# Comparing antibody Fv variants against an Actinomycetota DUF3107 protein

The target was a DUF3107 domain-containing protein from Actinomycetota: MDIRIGVSHATREISLEMPDDDKSISKTKSAVEAALAGESAILWLTDKRGKETAIPSAKIAFVEFGAPNGDRKMGFGS

Starting Fv, with heavy (H:) and light (L:) chains each numbered sequentially: VH: QVQLVQSGAEVKKPGASVKVSCKASGYTFTLHRINWMRQAPGQGLEWMGWISPLLIKTKYADKFQGRVTFTLDTSISTAYMELSRLRSDDTAVYYCARIDREARGFAYWGQGTLVTVSS VL: DVVMTQSPLSLPVTLGQPASISCRSSQSLLNKDGITRLHWYLQKPGQSPQLLIYKASNRASGVPDRFSGSGSGTDFTLKISRVEAEDVGVYYCMQNIQSPYTFGQGTKLEIK

Predicted complex (target, then binder):
């Protein structure tokens, strides 16, 4: 599952390739939602290659999820 | 600029239902919970719960469980609160609100919707 | 449920004098992430609540520096160094460390 994260005052987006199984998708969405809701101070994400990314929740400008079935990259969630 | 605009005042009979809308603008609607509060005349604020568009998940305060339903229409960036089996002590101003991530508090409030329940 | 207790519930104040409002919680509002989940709101007559102080001590955007918040754990204080006419309204503390989110009873500030 592809995820793009806009960071406040940054000119580049963060792009991550997250694990695609249902449990991993649910974990990713829950972590993002908790960060956006202010329940966590830092959004921690581990991509499918094991790379860890930490983003302060206050600095998240937007989050964009790729389609669950993967191939509509240019038609990102509307 | 974040805005929450609510539907107009309503007058209802006991036993009826009411549905209040909250139209959001100025942010990505699907990424943020909408919380609902109410305030009876001359009384304090009471949290009713939230809806998460991202998780398609609701949390209701126990007091309202079974009588309140939160729904969404993401195509028009609108949240709804429906309260059923109304009684006179449900007379209140109902607010939608959103948390600001940095503040962790409710920085954005709708203008409020007065619901009057009278026999 | 976390019980939030404010005092006083009614606060008549002479213009230009200081005011102080206490808020006590039935349990600590310090989250494991080091953030205190205590917020203050002002509801002016006929208006929606507005965020005044967040995370116990931070002024929200546009809030004058005569407002300050302090406290930790279970005991919190909102202070107004010199009350002005526009400060009239009801002040609420609120916790969102856990559901249900709960408010204090409110403190009605009036000019006497």
């Amino acid at each position: 599952m592809d995820i793009r994260i806009g960071v406040s005052h940054a000119t580049r987006e963060i792009s991550l390739e997250m694990p695609d199984d249902d449990k991993s998708i649910s974990k990713t969405k829950s972590a993002v939602e908790a960060a956006l809701a202010g329940e966590s101070a830092i959004l921690w994400l581990t991509d499918k290659r094991g790379k860890e990314t930490a983003i302060p929740s206050a600095k998240i400008a937007f989050v964009e999820f790729g389609a669950p079935n993967g191939d509509r990259k240019m038609g990102f969630g509307s | 600029q974040v805005q929450l605009v609510q539907s107009g005042a309503e007058v209802k009979k006991p036993g009826a239902s009411v549905k209040v809308s909250c139209k959001a603008s100025g942010y990505t609607f699907t990424l943020h919970r909408i919380n609902w509060m109410r305030q009876a005349p001359g009384q304090g604020l009471e949290w009713m719960g939230w809806i998460s568009p991202l998780l398609i998940k609701t949390k209701y305060a126990d007091k309202f469980q079974g009588r309140v339903t939160f729904t969404l229409d993401t195509s028009i960036s609108t949240a709804y609160m429906e309260l059923s089996r109304l009684r006179s002590d449900d007379t209140a101003v109902y607010y939608c609100a959103r948390i600001d991530r940095e503040a962790r508090g409710f920085a954005y409030w709708g203008q409020g919707t007065l619901v009057t329940v009278s026999s | 449920d976390v019980v939030m207790t404010q005092s006083p519930l009614s606060l008549p104040v002479t213009l230009g004098q200081p005011a102080s409002i206490s808020c006590r919680s039935s349990q600590s509002l310090l989250n494991k992430d080091g953030i205190t989940r205590l917020h203050w709101y002002l509801q002016k007559p006929g208006q929606s609540p507005q965020l005044l102080i967040y995370k116990a001590s931070n002024r929200a955007s546009g809030v004058p520096d005569r407002f300050s918040g302090s406290g930790s754990g279970t005991d919190f204080t909102l202070k107004i160094s010199r009350v002005e006419a526009e400060d009239v309204g009801v002040y609420y503390c609120m916790q969102n460390i856990q559901s249900p989110y709960t408010f204090g009873q409110g403190t009605k500030l009036e000019i006497k």

All structures and binding outcomes here were predicted by computation, and none was measured.

## 1. L:D33Y

L:D33Y in CDR-L1 was predicted to be harmless but no improvement, so the starting Fv remained the baseline. L:Asp33 rested against Ala41 in a target loop, and tyrosine reached target Ser40 as well. Covering a little more of this loop was apparently not enough to matter.

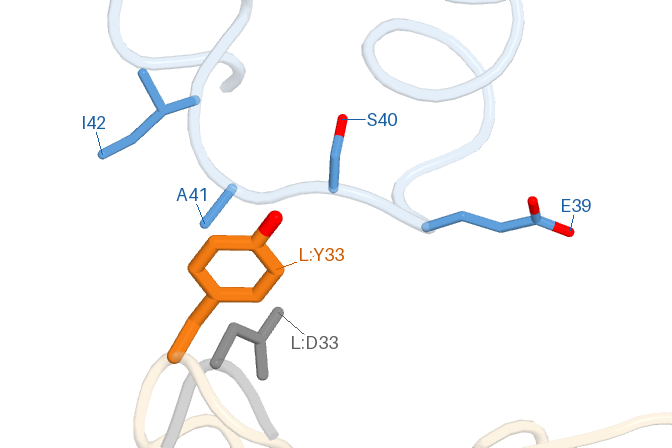
L:D33Y beside target Glu39 to Ile42, with the old side chain in gray, the new one in orange and target residues in blue. Throughout, dashed lines are the polar contacts of just the one model drawn; the text goes by what most predictions agree on, which may be fewer bonds.

## 2. L:D33E

Predicted affinity rose with L:D33E, and this design became the baseline. Like tyrosine, glutamate touched target Ser40 and Ala41, but it also hydrogen-bonded to the Ala41 backbone. Glutamate is one methylene longer than aspartate, which probably brought the carboxylate within reach of the main chain. The gain came even though H:Arg101 lost its hydrogen bond to the backbone of target Ser57.

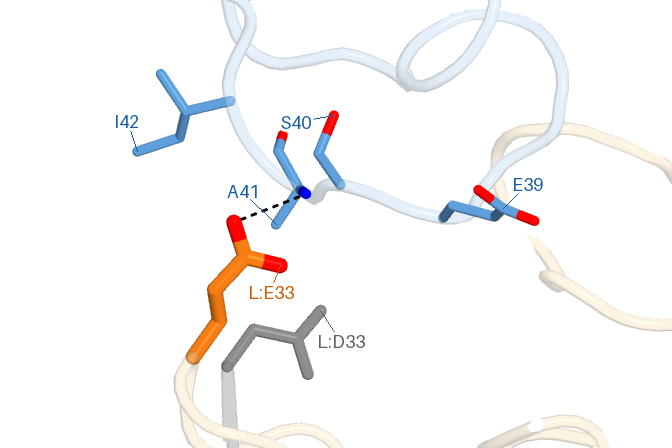
L:D33E with target Glu39, Ser40, Ala41 and Ile42.

## 3. H:T28N

The CDR-H1 swap H:T28N scored about level with the baseline and was not kept. Neither threonine nor asparagine made a consistent contact with the target, so exchanging these small polar residues presumably left little for the interface to gain or lose.

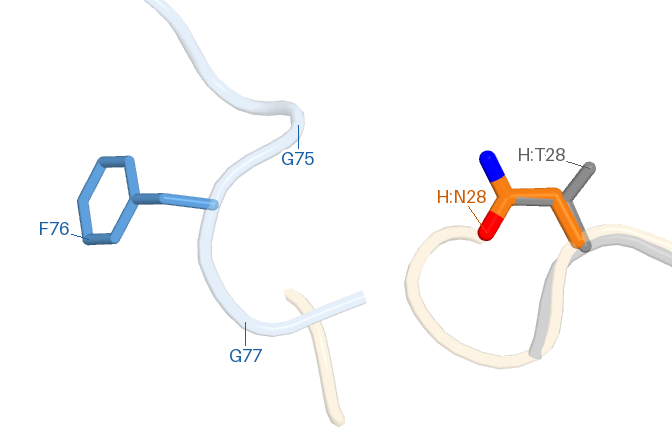
H:T28N shown with target Gly75, Phe76 and Gly77.

## 4. H:R101W

H:R101W in CDR-H3 was predicted to impair binding severely and was dropped. The arginine had lain against Leu36 in a target helix and hydrogen-bonded to the backbone of target Ile60. With tryptophan, the complex could not be modelled reliably, leaving no new contacts to interpret. A broad, rigid indole may fit poorly where a slender chain with a polar tip had been.

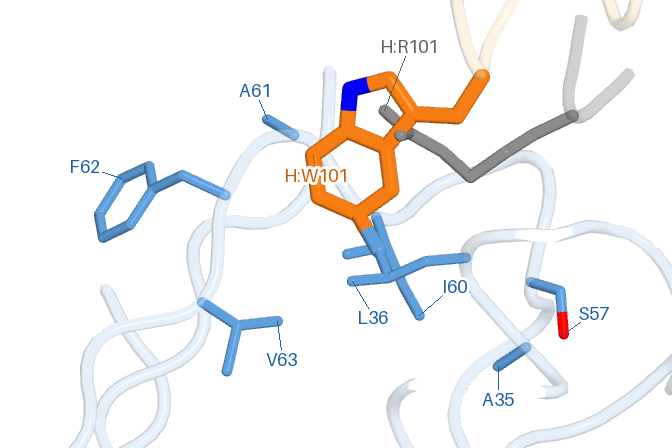
H:R101W among target residues including Leu36, Ser57 and Ile60.

## 5. H:R101D

H:R101D, at the same position, scored below the baseline, so arginine stayed. Aspartate still touched target Leu36 but lost the bond to the Ile60 backbone. Elsewhere, H:His32 settled against target Leu36 and H:Arg104 bonded to the backbone of target Ser40, without making up the difference. Together with the tryptophan result, this suggested that the position needs both reach and a flexible hydrogen-bond donor.

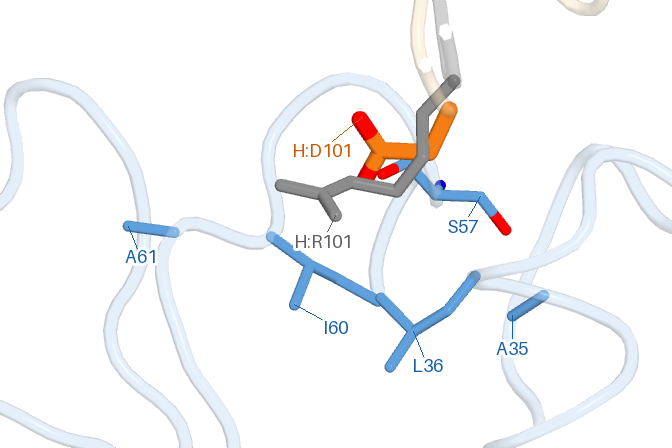
H:R101D with target Ala35, Leu36, Ser57, Ile60 and Ala61.

## 6. H:R33N

H:R33N in CDR-H1 was computed to be strongly unfavorable and was discarded. H:Arg33 had formed salt bridges with target Glu33 in the helix and Glu39 in the following loop, while also touching Ala37. The asparagine design gave no trustworthy binding arrangement. A short, neutral amide cannot form those salt bridges, which was a likely cause of the drop.

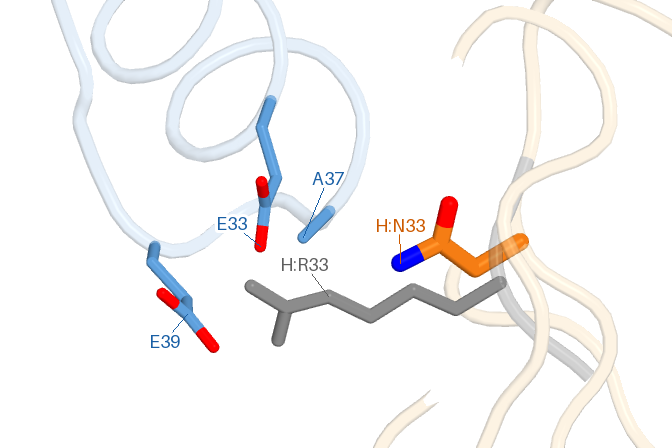
H:R33N alongside target Glu33, Ala37 and Glu39.

## 7. H:S52Y

Predicted affinity fell sharply with H:S52Y in CDR-H2, and the baseline stood. Serine had sat close against target Glu33 and hydrogen-bonded to it. Once tyrosine replaced it, the placement of the Fv became uncertain. Both residues carry a hydroxyl, but tyrosine holds it at the far end of a ring, so crowding against the helix was a plausible explanation.

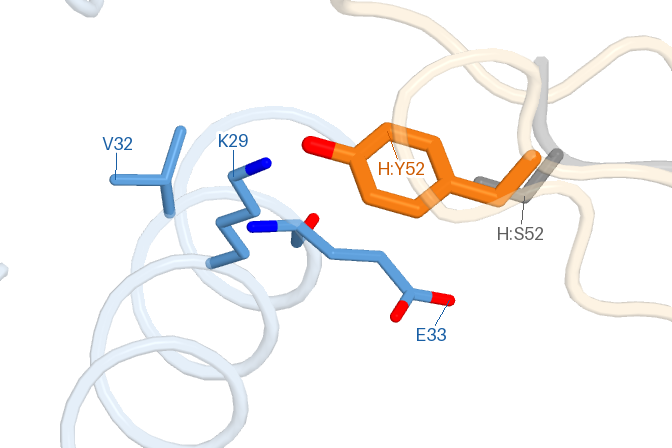
H:S52Y next to target Lys29, Val32 and Glu33.

## 8. L:E33F

L:E33F was predicted to be harmful, so the glutamate from design 2 was retained. Phenylalanine kept the contact with target Ala41 but lost both the hydrogen bond to its backbone and the contact with Ser40. A new bond from H:Arg104 to the target Ser40 backbone did not compensate. Of the residues tried here, only glutamate bonded to the loop's main chain, which probably explained its advantage.

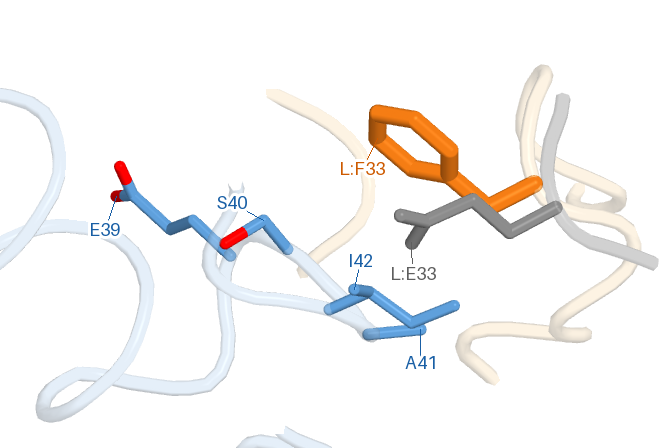
L:E33F beside the target stretch from Glu39 to Ile42.

## 9. H:L54D

The CDR-H2 swap H:L54D scored far below the baseline and was not carried forward. Leucine had contacted target Glu33 in the helix and Phe65 on a strand. No dependable model of the aspartate complex emerged. The chemistry looked unsuitable, since the swap removed hydrophobic surface near an aromatic ring and would put a negative charge beside a glutamate.

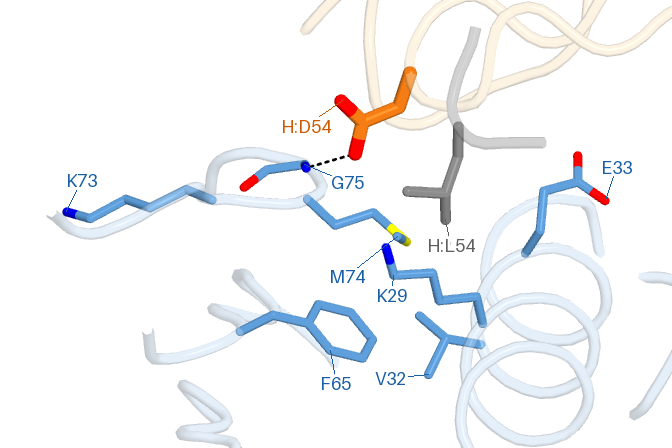
H:L54D with target residues including Val32, Glu33 and Phe65.

## 10. H:H32Y

Predicted affinity hardly moved with H:H32Y in CDR-H1, and histidine was kept. H:His32 only grazed target Leu36, whereas tyrosine made fuller contact with it. That leucine was already engaged by H:Leu31 and H:Arg101, so further coverage may have had little to add.

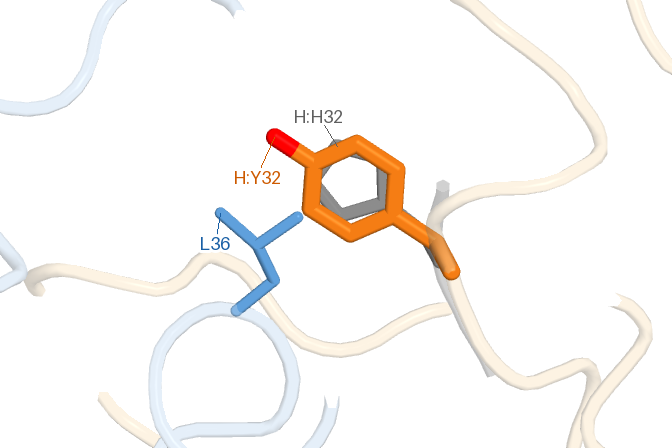
H:H32Y and target Leu36.

## 11. H:L31Q

H:L31Q, one position along in CDR-H1, was computed to be neutral and was not adopted. Glutamine preserved leucine's contact with target Leu36, touched Val63 and hydrogen-bonded to the Val63 backbone. H:Arg33 also came to rest against target Glu39. These added contacts did not explain the flat result, although the cost of stripping water from an amide might have offset them.

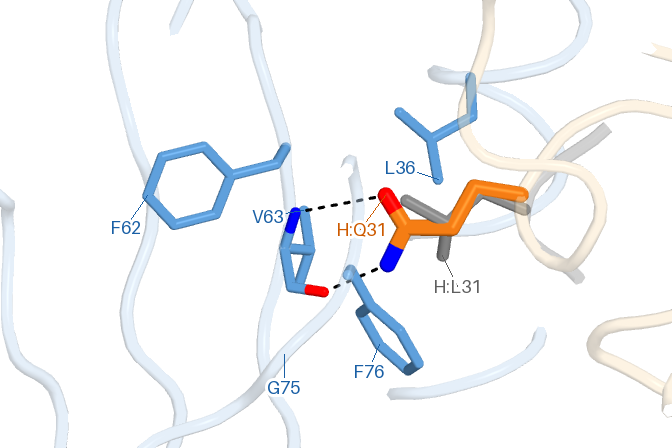
H:L31Q among target residues including Leu36, Phe62 and Val63.

## 12. H:I99Y

H:I99Y in CDR-H3 was predicted to be very harmful, leaving the baseline unchanged. Isoleucine had made only glancing contact with target Ala37, and the tyrosine design could not be placed on the target with any certainty. Losing so slight a contact would hardly explain the fall. More likely, the ring crowded the interface or disturbed the shape of CDR-H3.

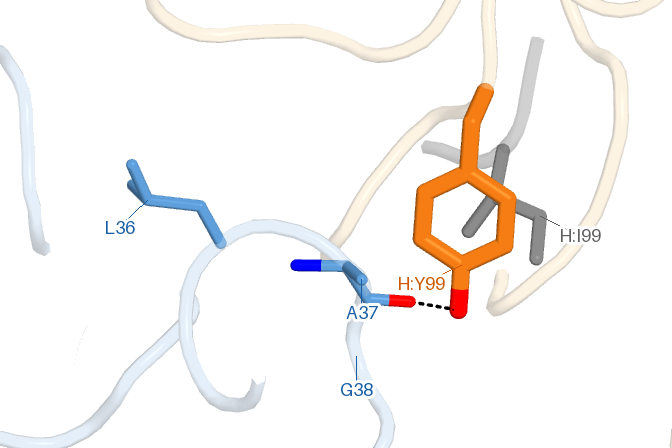
H:I99Y with target Leu36, Ala37 and Gly38.

## 13. H:H32F

H:H32F scored about the same as the baseline and was set aside. Like tyrosine, phenylalanine turned histidine's marginal touch on target Leu36 into a firmer contact. The Fv also shifted on the target, and H:Leu54 reached target Lys29. With or without a hydroxyl, a larger ring here seemed to be tolerated without benefit.

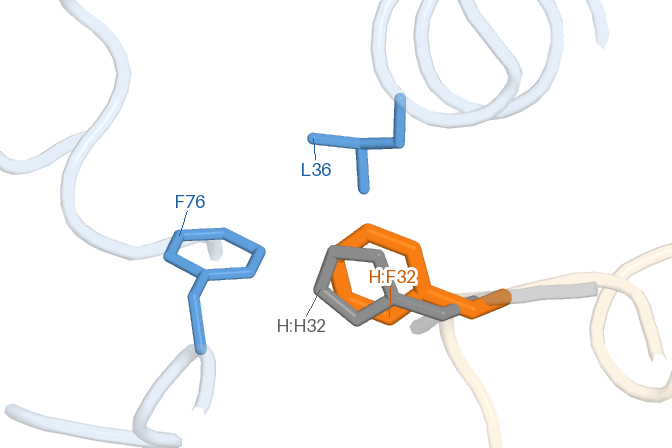
H:H32F shown with target Leu36 and Phe76.

## 14. H:L55Y

H:L55Y in CDR-H2 was predicted to be neither helpful nor harmful, so leucine remained. Tyrosine maintained the contacts with target Lys29 and Glu33 and added Phe76. Meanwhile, H:Arg33 gained packing against target Glu39, but H:Leu54 lost touch with target Phe65. The gains and the loss may have roughly cancelled.

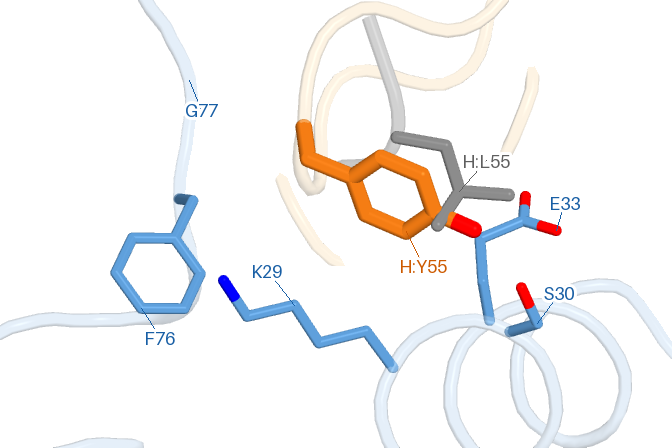
H:L55Y beside target residues including Lys29, Glu33 and Phe76.

## 15. H:L54F

H:L54F was predicted to improve binding and joined L:D33E in the baseline. Leucine had touched target Glu33 and Phe65, and phenylalanine extended this to Val32, Leu36 and Val63. The ring appeared to cover the hydrophobic patch between helix and strand more completely, a reading that also fit the poor result for aspartate.

Other contacts changed too and may have contributed. L:Glu33 gained a hydrogen bond to the backbone of target Ile42, and H:Arg33 nestled against target Glu39. H:Arg104 bonded to the backbone of target Ser40 while losing its packing against Gly38.

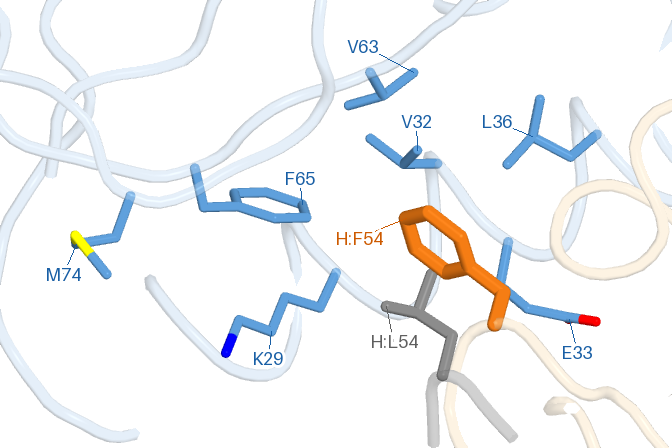
H:L54F among target residues including Val32, Glu33, Leu36, Val63 and Phe65.

## 16. H:L55Q

With H:L55Q, predicted affinity fell far below that of the new baseline, and the swap was dropped. Leucine had lain against target Lys29 and Glu33, a helical turn apart, whereas glutamine touched only Lys29. Packing was also lost between H:Ser52 and target Glu33, H:Phe54 and target Val63, and H:Arg33 and target Glu39, although H:Leu31 picked up target Phe62. Since tyrosine had been tolerated on the earlier baseline, a sizeable nonpolar surface here probably helped seat CDR-H2 on the helix.

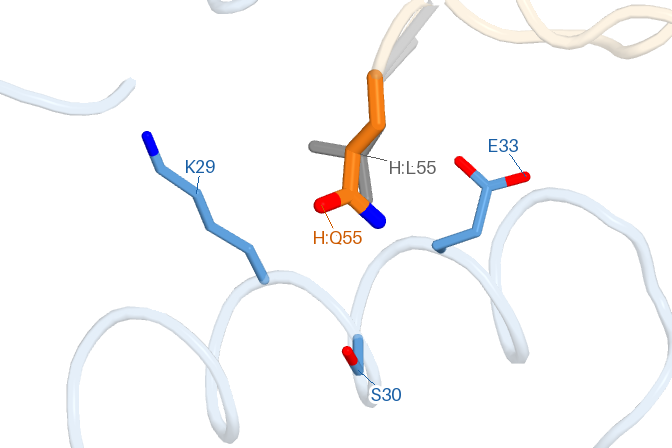
H:L55Q next to target Lys29, Ser30 and Glu33.

## 17. H:R104L

H:R104L in CDR-H3 was computed to be favorable and was added to the baseline. Arginine had touched target Ala41 and hydrogen-bonded to Ser57 and to the backbones of Gly38 and Ser40. Leucine simply rested on target Gly38, and H:Phe54 lost its contact with target Val63.

The contacts alone did not account for the improvement. Possibly arginine's hydrogen bonds did not repay the cost of ordering and desolvating a long charged chain, while leucine could cover the glycine more cheaply.

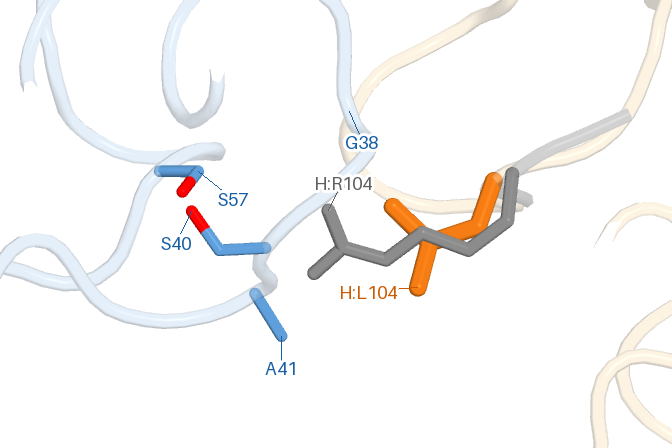
H:R104L with target Gly38, Ser40, Ala41 and Ser57.

## 18. H:R33N

Repeated on the updated baseline, H:R33N was predicted to impair binding, though less severely than in design 6, and arginine was kept. Asparagine held the contact with target Ala37 but lost the salt bridges to Glu33 and Glu39. H:Ser52 and H:Phe54 both lost their hold on target Glu33 as well.

H:Lys57 formed a substitute salt bridge with that glutamate, while H:Leu31 reached target Phe62 and H:Phe54 regained target Val63. These changes may have softened the loss, but in both backgrounds the predictions preferred arginine.

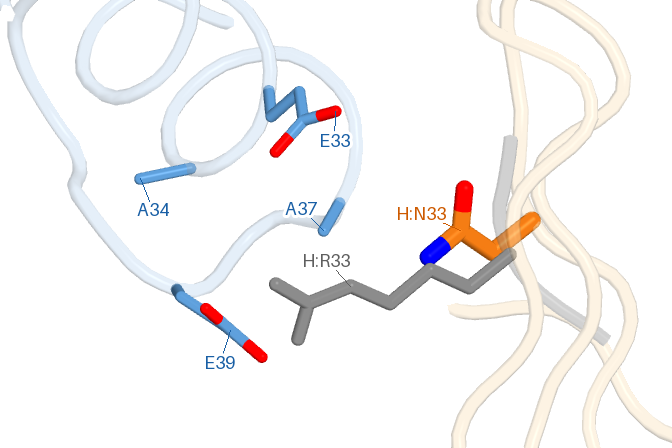
H:R33N alongside target Glu33, Ala34, Ala37 and Glu39.

## The final design

The best overall was design 17, L:D33E + H:L54F + H:R104L, whose predicted binding ranked far above that of the starting Fv.

Its sequence: VH: QVQLVQSGAEVKKPGASVKVSCKASGYTFTLHRINWMRQAPGQGLEWMGWISPFLIKTKYADKFQGRVTFTLDTSISTAYMELSRLRSDDTAVYYCARIDREALGFAYWGQGTLVTVSS VL: DVVMTQSPLSLPVTLGQPASISCRSSQSLLNKEGITRLHWYLQKPGQSPQLLIYKASNRASGVPDRFSGSGSGTDFTLKISRVEAEDVGVYYCMQNIQSPYTFGQGTKLEIK

Its interface was modelled with confidence. CDR-H1 and CDR-H2 engaged the target helix from Lys29 to Ala37 and also reached Phe76 and Gly77. CDR-H3 met target Leu36, Gly38, Ser57, Ala58 and Ile60, while CDR-L1 bonded to the backbone just beyond the helix.

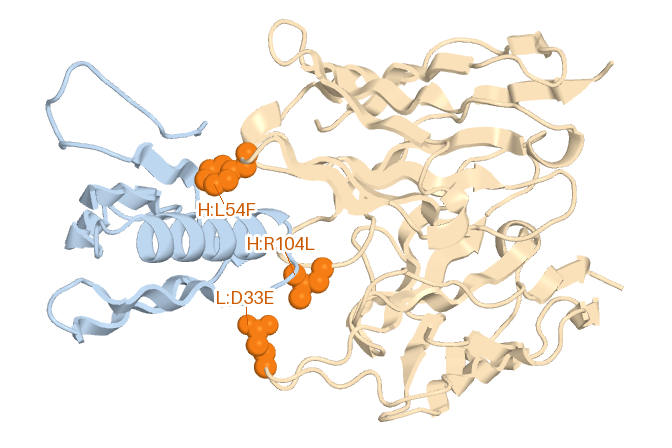
The whole final complex, with the target in pale blue, the binder in pale orange and the side chains that differ from the start as orange spheres.

## What this target wants from a binder

Along the target helix, the predictions favored a long positive side chain, H:Arg33, to pair with target Glu33 and Glu39, and a small hydrogen-bond donor, H:Ser52, beside target Glu33. They preferred an aromatic H:Phe54 over target Val32, Leu36 and Phe65, supported by leucine or tyrosine at H:55.

The target's backbone offered the other main footholds. The favored residues were H:Arg101, bonding to target Leu36 and Ile60, and L:Glu33, bonding to target Ala41 and Ile42. L:Arg37 bonded to the backbone of target Gly38 and Glu39 but was never varied. Over target Gly38, nonpolar H:Leu104 was preferred to arginine.

The predictions argued against bulky rings at H:52, H:99 and H:101, aspartate at H:54 or H:101, glutamine at H:55, phenylalanine at L:33 and asparagine in place of H:Arg33. The swaps tried at H:28, H:31 and H:32 made little difference to predicted binding, even when they added contacts.